The target is an imm11 family protein from Flavobacteriales; the chain shown may be only one domain of it. The binder is a nanobody, a single antibody domain that meets its target mainly through three loops, CDR1, CDR2 and CDR3. Residues in both chains are numbered sequentially from the first one shown.

Target sequence: MKYYFLKHIINEGDIYIPFEYGDSITLLRDNKDSKLKKIPFVGKKETDYYAVTGHVISNHFKTFLELNTIPNIEFIPITFENKKKEELKAYAIKFTTTEDCIDPEKSDVVILLDTIREINKISFKKDFNMKFFLIKGYDYEIVVDNDMKEAMEKSNLKGISFTVIDENYKF

Starting binder sequence: QVQLQESGGGLVQAGGSLRLSCAASGNFFSRLAFGWYRQAPGKEREFVAGIVIAGPDYADSVKGRFTISRDNAKNTVYLQMNSLKPEDTAVYYCAARFASSSFLYWGQGTQVTVSS

In silico complex, binder last:
């Protein structure tokens, strides 16, 4: 079973969310008070992945995930707004679970306070089988299996790429 | 835990330049987004500059005078401050974030004082 990290790719002119608003994204995703109800964005070209913080995606990507029946996610709508007051409707992905999916005997990772801080080698548990998920303790990057990677490529999702998680992957 | 250490602050005359450094500990540097904030006495901490995959962004008050950059080989983020004004006087803080985290790691701050 091959797994891949889903990577955010941005080209010149693509819409993105500036660093300073990352806290506001996560507060809104988690239904907590935020000073901002609309989050500023920059750029003009819509893609399907706008920010790694909060895993902010387009409606196109949300619809793709709904058609693929991913069991452990919720989509939290967030309104973004540029300086011209033009609105962008997008969604933060809220994962309701994270997966205890790495083999502790065959992996070499450093864990501090239940968070993976260093990866020298990742091996997945033999019977683990999910298509779109977060690793427990490592919620920075979404993981997909090969079937999901191919499905995303066929759907022409923009603003993403894939990095294989093999025995040579190091963090 | 990410630990951030600022350096390079000091006293400078108006019109002068300073370069702040933020050294980050740990193997996570390439996965972090970074920002600089500042706080003048009696004021709220305010955003100065940030850097994500898309590149840098700046507060309007510093745009064209300040430049944020990162050196992955040295695990260091820089803030080049040119054409300094007395209103730039503040404690400058480095901040870092992992993706999907609401938690910001903060440095202890470095004082910048711009005399007229």

Every structure and every effect on binding described here is computed, not measured.

The site is a mixed surface. Loops supply I10, N11, E12 and the stretch Y16 to E20; a helix supplies G22, D23, T26 and L27; strands supply K7, H8 and I116 to N120. Further loops bring V52 to H55, Y138 to E141, and Y169 to F171. So the binder faces many aromatic rings, with acids at D23 and E141 and a base at K7. In the starting model, the binder's R31 (CDR1) pairs with the target's E141, its R97 (CDR3) pairs with D23, and its D57 (CDR2) hydrogen-bonds to Y16. This start is the first baseline.

Q: If you can, please tell me: with the R31→K plus F34→V variant, both in CDR1, does the binder become less sticky toward the target?

A: No, it is predicted to become stickier, and both mutations enter the baseline. K31 keeps the salt bridge to E141, the hydrogen bond to Y169 and the packing against F171, but gives up R31's hydrogen bond to Y138 and sits near K7, a like charge. Residue 34 only grazes F19, before and after. S102 also loses its packing on T26. These contacts don't explain the gain, and the trial cannot say which mutation earns it.

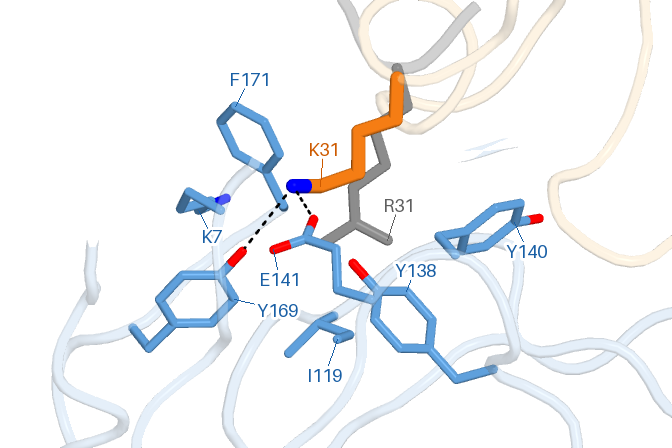
Close-up of R31→K, with the old side chain gray, the new one orange and target residues including Y138, E141, Y169 and F171 blue. Only one of the repeated predictions is pictured each time, with dashes for its possible hydrogen bonds; some don't hold up in repeat predictions, and the text doesn't count them.

Q: Is L32→I (CDR1) together with L104→D (CDR3) likely to make the binder stickier toward the target?

A: No, it is predicted to be far less sticky, so the baseline stands. There, L32 packs on Y140, while L104 lightly touches F19 and D23. The variant has no reliably modelled pose, so its new contacts cannot be read. One inference is that a charged side chain is a poor substitute for greasy leucine at 104, but the two mutations are not separated.

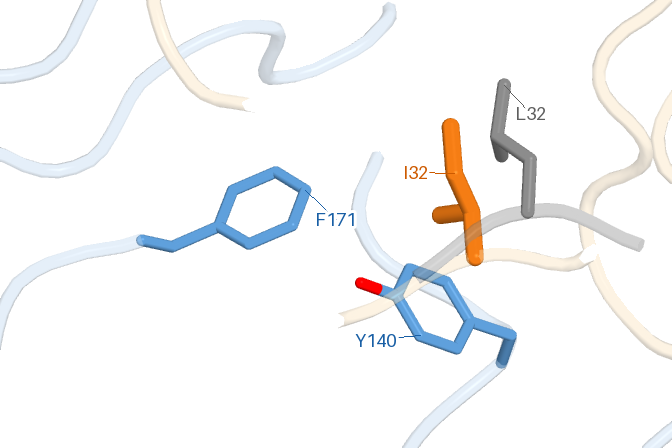
Close-up of L32→I beside the target's Y140 and F171.

Q: Does the N27→Y variant, a single mutation in CDR1, represent an improvement in binding to the target?

A: No, a large predicted regression; N27 stays. In the baseline this asparagine packs on F171. With tyrosine, the model settles on no trustworthy placement. Perhaps the much larger side chain does not fit here, even though the neighbourhood is rich in aromatic residues.

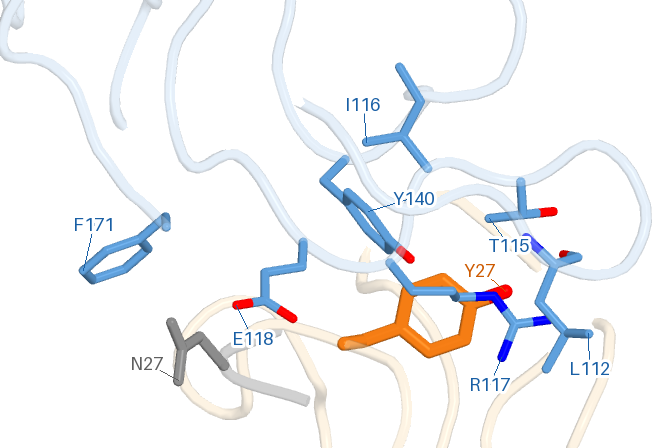
Close-up of N27→Y laid onto the earlier design's pose, near the target's R117, E118 and F171.

Q: State whether F98→W with A99→W, neighbours in CDR3, is favourable or unfavourable for binding.

A: Strongly unfavourable, by prediction, and neither is kept. F98 packs on T115, R117 and Y140 in the baseline, and A99 packs on D139 and Y140. The variant's pose is too uncertain to show what replaces those contacts. Added bulk is a plausible cause, most of all where tryptophan replaces tiny alanine, but the pair cannot be divided.

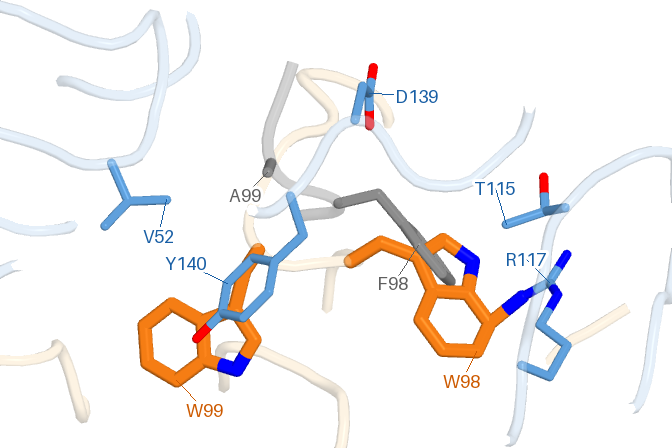
Close-up of F98→W and A99→W, near the target's V52, R117, D139 and Y140.

Q: I would be grateful to learn whether the K31→S plus A33→K variant, both in CDR1, is expected to keep, gain or lose binding to the target.

A: It is expected to lose a great deal of binding, and the baseline is unchanged. K31 holds a salt bridge to E141, which uncharged serine cannot make. A33 packs on F19, where lysine brings length and charge. Either change could hurt; with no dependable pose and no single variant, the blame stays shared.

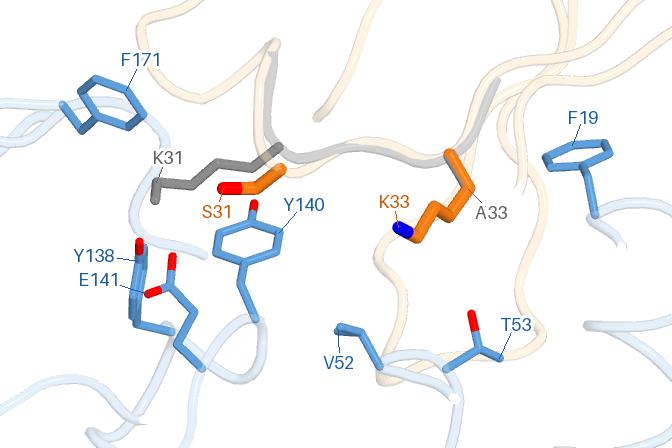
Close-up of K31→S and A33→K laid onto the earlier design's pose, near the target's F19, Y140, E141 and F171.

Q: Evaluate how S101→G, in CDR3, affects this binder compared with the baseline.

A: It probably outperforms the baseline by a large margin, so G101 is carried forward. S101 makes only glancing contact with T26 and D139, and G101 only with T26, so little is lost locally. The new contacts appear elsewhere: Q1 packs on L113, while D57 packs on F19 and hydrogen-bonds to the backbone of E20. How glycine at 101 leads to them is not clear from the contacts.

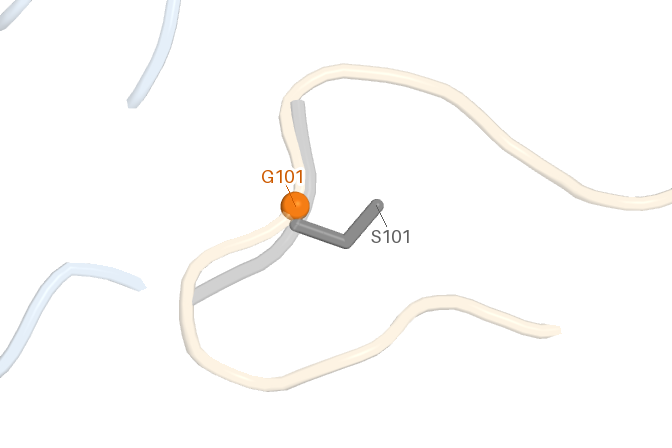
Close-up of S101→G, where no target residue lies close enough to be drawn.

Q: If you can, please tell me: with the A99→I plus L104→F variant, both in CDR3, does the binder become less sticky toward the target?

A: Yes, far less sticky, according to the prediction, and the baseline holds. A99 packs on V52 and Y140 and shares a backbone-to-backbone hydrogen bond with G54; L104 packs on D23. No confident model of the variant exists to compare. Both replacements are larger, so crowding is a fair inference, though not one that can be pinned on either residue.

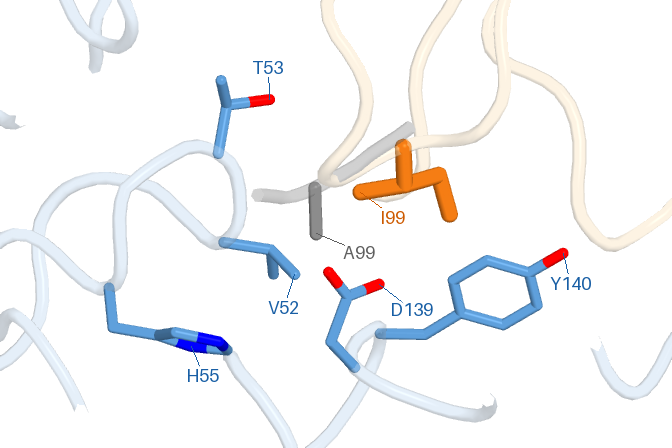
Close-up of A99→I, near the target's V52, H55, D139 and Y140.

Q: Is G35→S (CDR1) with L104→Q (CDR3) likely to make the binder stickier toward the target?

A: No, it is predicted to be far less sticky, and both mutations are dropped. G35 scarcely meets F19, whereas L104 packs on D23. The variant's placement is unresolved. Swapping a greasy side chain for a polar one at 104 may contribute, but G35→S has not been tested alone.

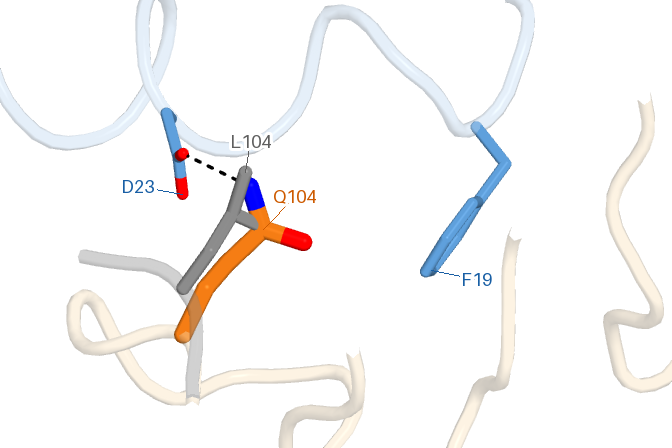
Close-up of L104→Q beside the target's F19 and D23.

Q: Does the P56→T variant, a single mutation in CDR2, represent an improvement in binding to the target?

A: No, a predicted regression, plain rather than large, and P56 remains. Here the pose is readable: residue 56 brushes Y16 with either side chain, and V52 even gains packing on Y16. The contacts therefore do not account for the loss.

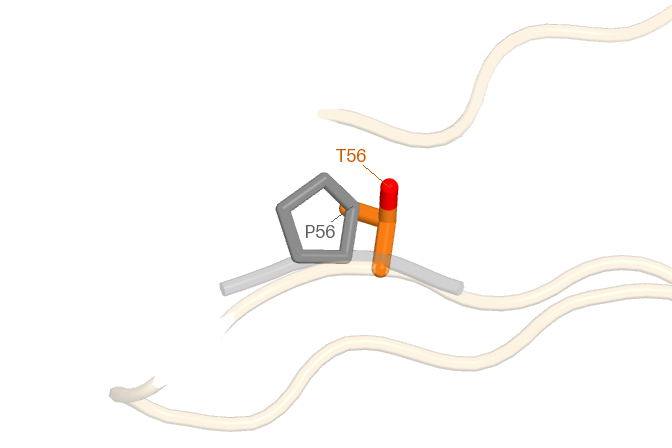
Close-up of P56→T, where no target residue lies close enough to be drawn.

Q: State whether A54→L (CDR2) with L104→K (CDR3) is favourable or unfavourable for binding.

A: Strongly unfavourable, by prediction; the baseline keeps A54 and L104. A54 packs on I10 and Y16, and L104 packs on D23. Lysine carries the charge opposite to D23's, yet the pair still fails, and its pose cannot be trusted. Leucine may be too large at 54, or lysine too polar at 104; the trial does not distinguish them.

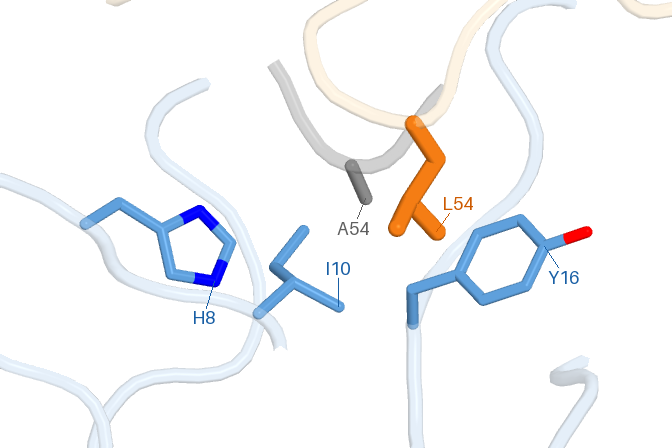
Close-up of A54→L, near the target's H8, I10 and Y16.

Q: I would be grateful to learn whether the K31→R variant, which restores the starting residue in CDR1, is expected to keep, gain or lose binding to the target.

A: It is expected to lose binding, plainly though not drastically, so K31 stays for now. R31 keeps the salt bridge to E141 and adds a hydrogen bond to Y169, and S100 gains one to D139. Meanwhile D57 loses its packing on F19 and its hydrogen bond to the backbone of E20. Those distant losses may outweigh the local gains.

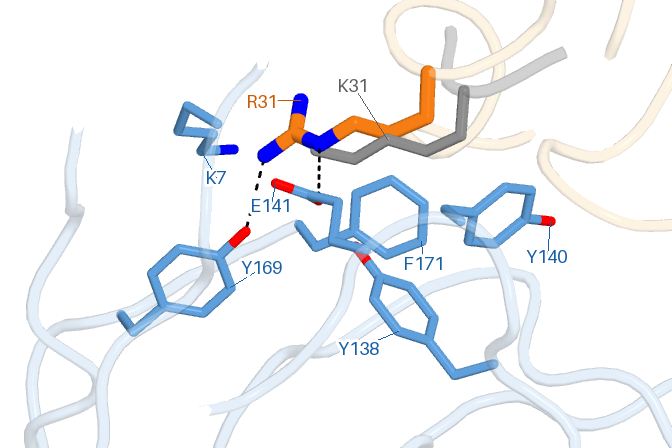
Close-up of K31→R, near the target's K7, Y138, E141, Y169 and F171.

Q: Evaluate how F28→I (CDR1) with A54→Q (CDR2) affects this binder compared with the baseline.

A: It probably underperforms the baseline badly, and neither mutation is kept. F28 packs on R117 and F171 and shares a backbone-to-backbone hydrogen bond with R117. A54 packs on I10 and Y16. Isoleucine lacks the aromatic ring and glutamine is larger and more polar than alanine, so either may be at fault. The model offers no firm pose to decide.

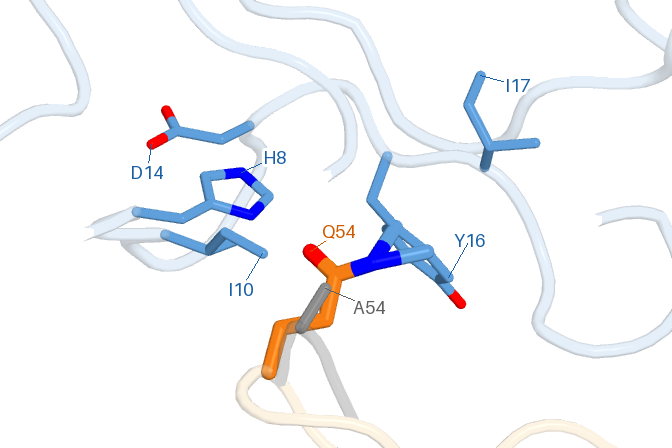
Close-up of A54→Q, near the target's H8, I10, Y16 and I17.

Q: If you can, please tell me: with the K31→R (CDR1) plus G55→W (CDR2) variant, does the binder become less sticky toward the target?

A: No, it is predicted to become stickier, and both mutations join the baseline. G55 has no lasting target contact; W55 packs on I10, N11, E12 and Y16, and its side chain hydrogen-bonds to the backbone of I10. I53 now packs on I10, and D57 regains Y16. Some contacts go: Q1 with L113, F47 with F19, A54 with I10. Since K31→R alone is predicted to weaken this same baseline, the gain probably depends on W55, whose large aromatic surface suits this patch.

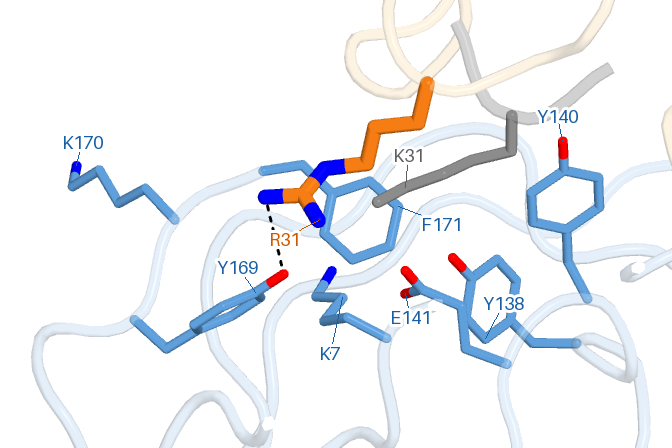
Close-up of K31→R, near the target's K7, Y138, Y140, E141 and F171.

Q: Is L104→Y, a single mutation in CDR3, likely to make the binder stickier toward the target?

A: No, it is predicted to be far less sticky, and L104 stays. Leucine packs on F19 and its backbone hydrogen-bonds to D23. Tyrosine packs on D23 but loses both of those contacts, and L32 loses its packing on Y140. The larger, more polar side chain is probably a poor fit.

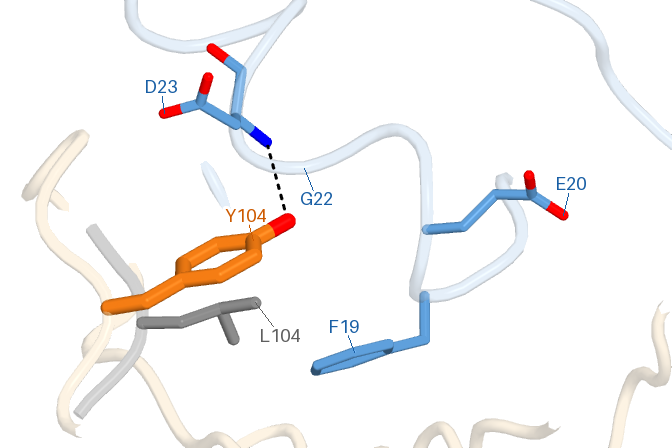
Close-up of L104→Y, near the target's F19, E20, G22 and D23.

Q: Does the V34→F (CDR1) plus D57→H (CDR2) variant represent an improvement in binding to the target?

A: No, a plain predicted regression, and the baseline is unchanged. Residue 34 still only skims F19. D57 gives up its hydrogen bond to Y16 and its packing there; H57 keeps P18 and hydrogen-bonds to E20. V52 and the backbone of P56 gain contacts with Y16, but L32 loses Y140. Losing the aspartate's hold on Y16 may matter, though V34→F could also contribute.

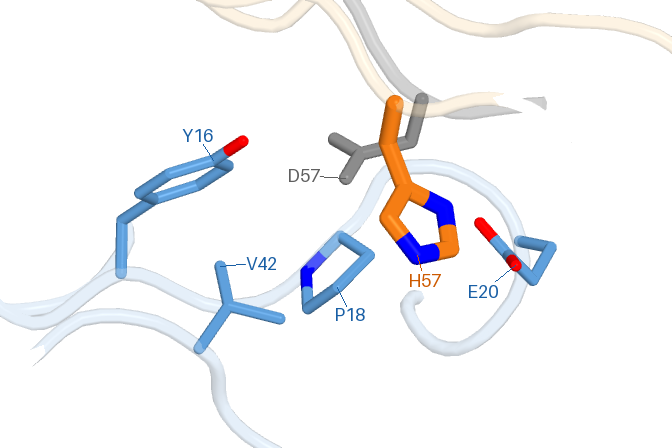
Close-up of D57→H, near the target's Y16, P18, E20 and V42.

Q: State whether F98→P with L104→Y, both in CDR3, is favourable or unfavourable for binding.

A: Strongly unfavourable, by prediction, and neither is adopted. F98 has no steady target contact in this baseline, while L104 packs on F19 and bonds to D23 through its backbone. L104→Y alone is already predicted to do great harm here, so it could account for the result. The effect of F98→P remains unknown, as the pose is unreliable.

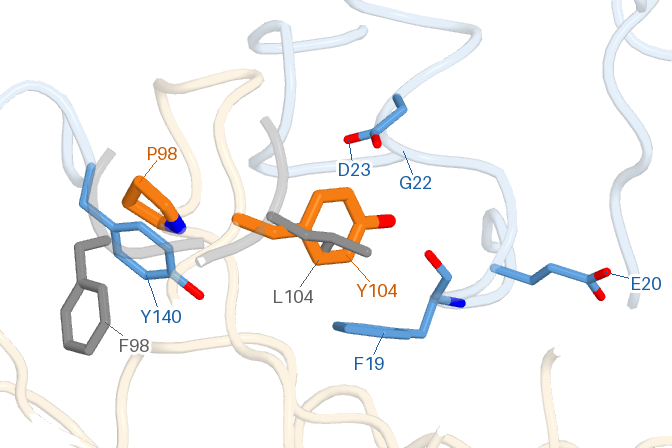
Close-up of F98→P and L104→Y laid onto the earlier design's pose, near the target's F19, D23 and Y140.

The best design overall is the one combining K31→R with G55→W. Since residue 31 is arginine again, it differs from the start by F34→V, G55→W and S101→G, and it is predicted to bind far better than the start.

Final binder sequence: QVQLQESGGGLVQAGGSLRLSCAASGNFFSRLAVGWYRQAPGKEREFVAGIVIAWPDYADSVKGRFTISRDNAKNTVYLQMNSLKPEDTAVYYCAARFASGSFLYWGQGTQVTVSS

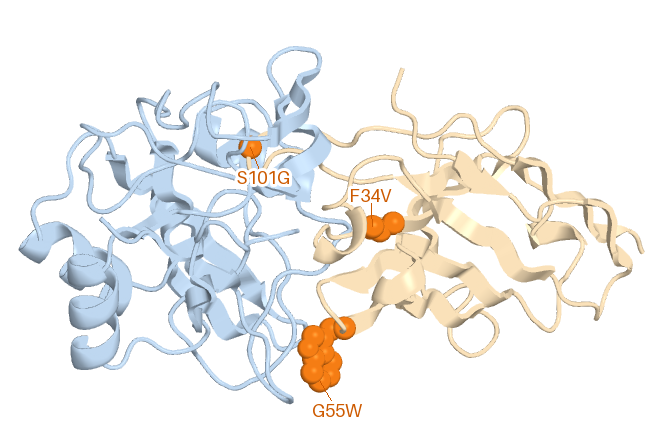
The whole final complex, target pale blue and binder pale orange, with the side chains that differ from the start as orange spheres.

What does this target want from a binder? The predictions favor a basic residue at 31, facing E141, Y169 and F171. Lysine and arginine both serve, and which is better seems to depend on the rest of the design. Beside it, they favor keeping N27, since tyrosine fails there alone.

Against F19 and D23, they favor leucine at 104. Tyrosine alone is strongly disfavored, and aspartate, phenylalanine, glutamine and lysine all fail in pairs. R97, which pairs with D23 in the final model, is untested but worth keeping.

Along I10 to Y16, they favor a broad aromatic side chain at 55, with aspartate at 57 reaching Y16 and P18. Proline at 56 is better left alone. Glycine at 101 is strongly favored, though the contacts do not say why.

What should be avoided? Probably bulk at 54 and 99, where alanine sits close to the target, and a long charged side chain at 33. Losing the aromatic ring at 28 also looks risky. These last cautions rest on paired mutations, so they are held more loosely than those for 27, 56 and 104.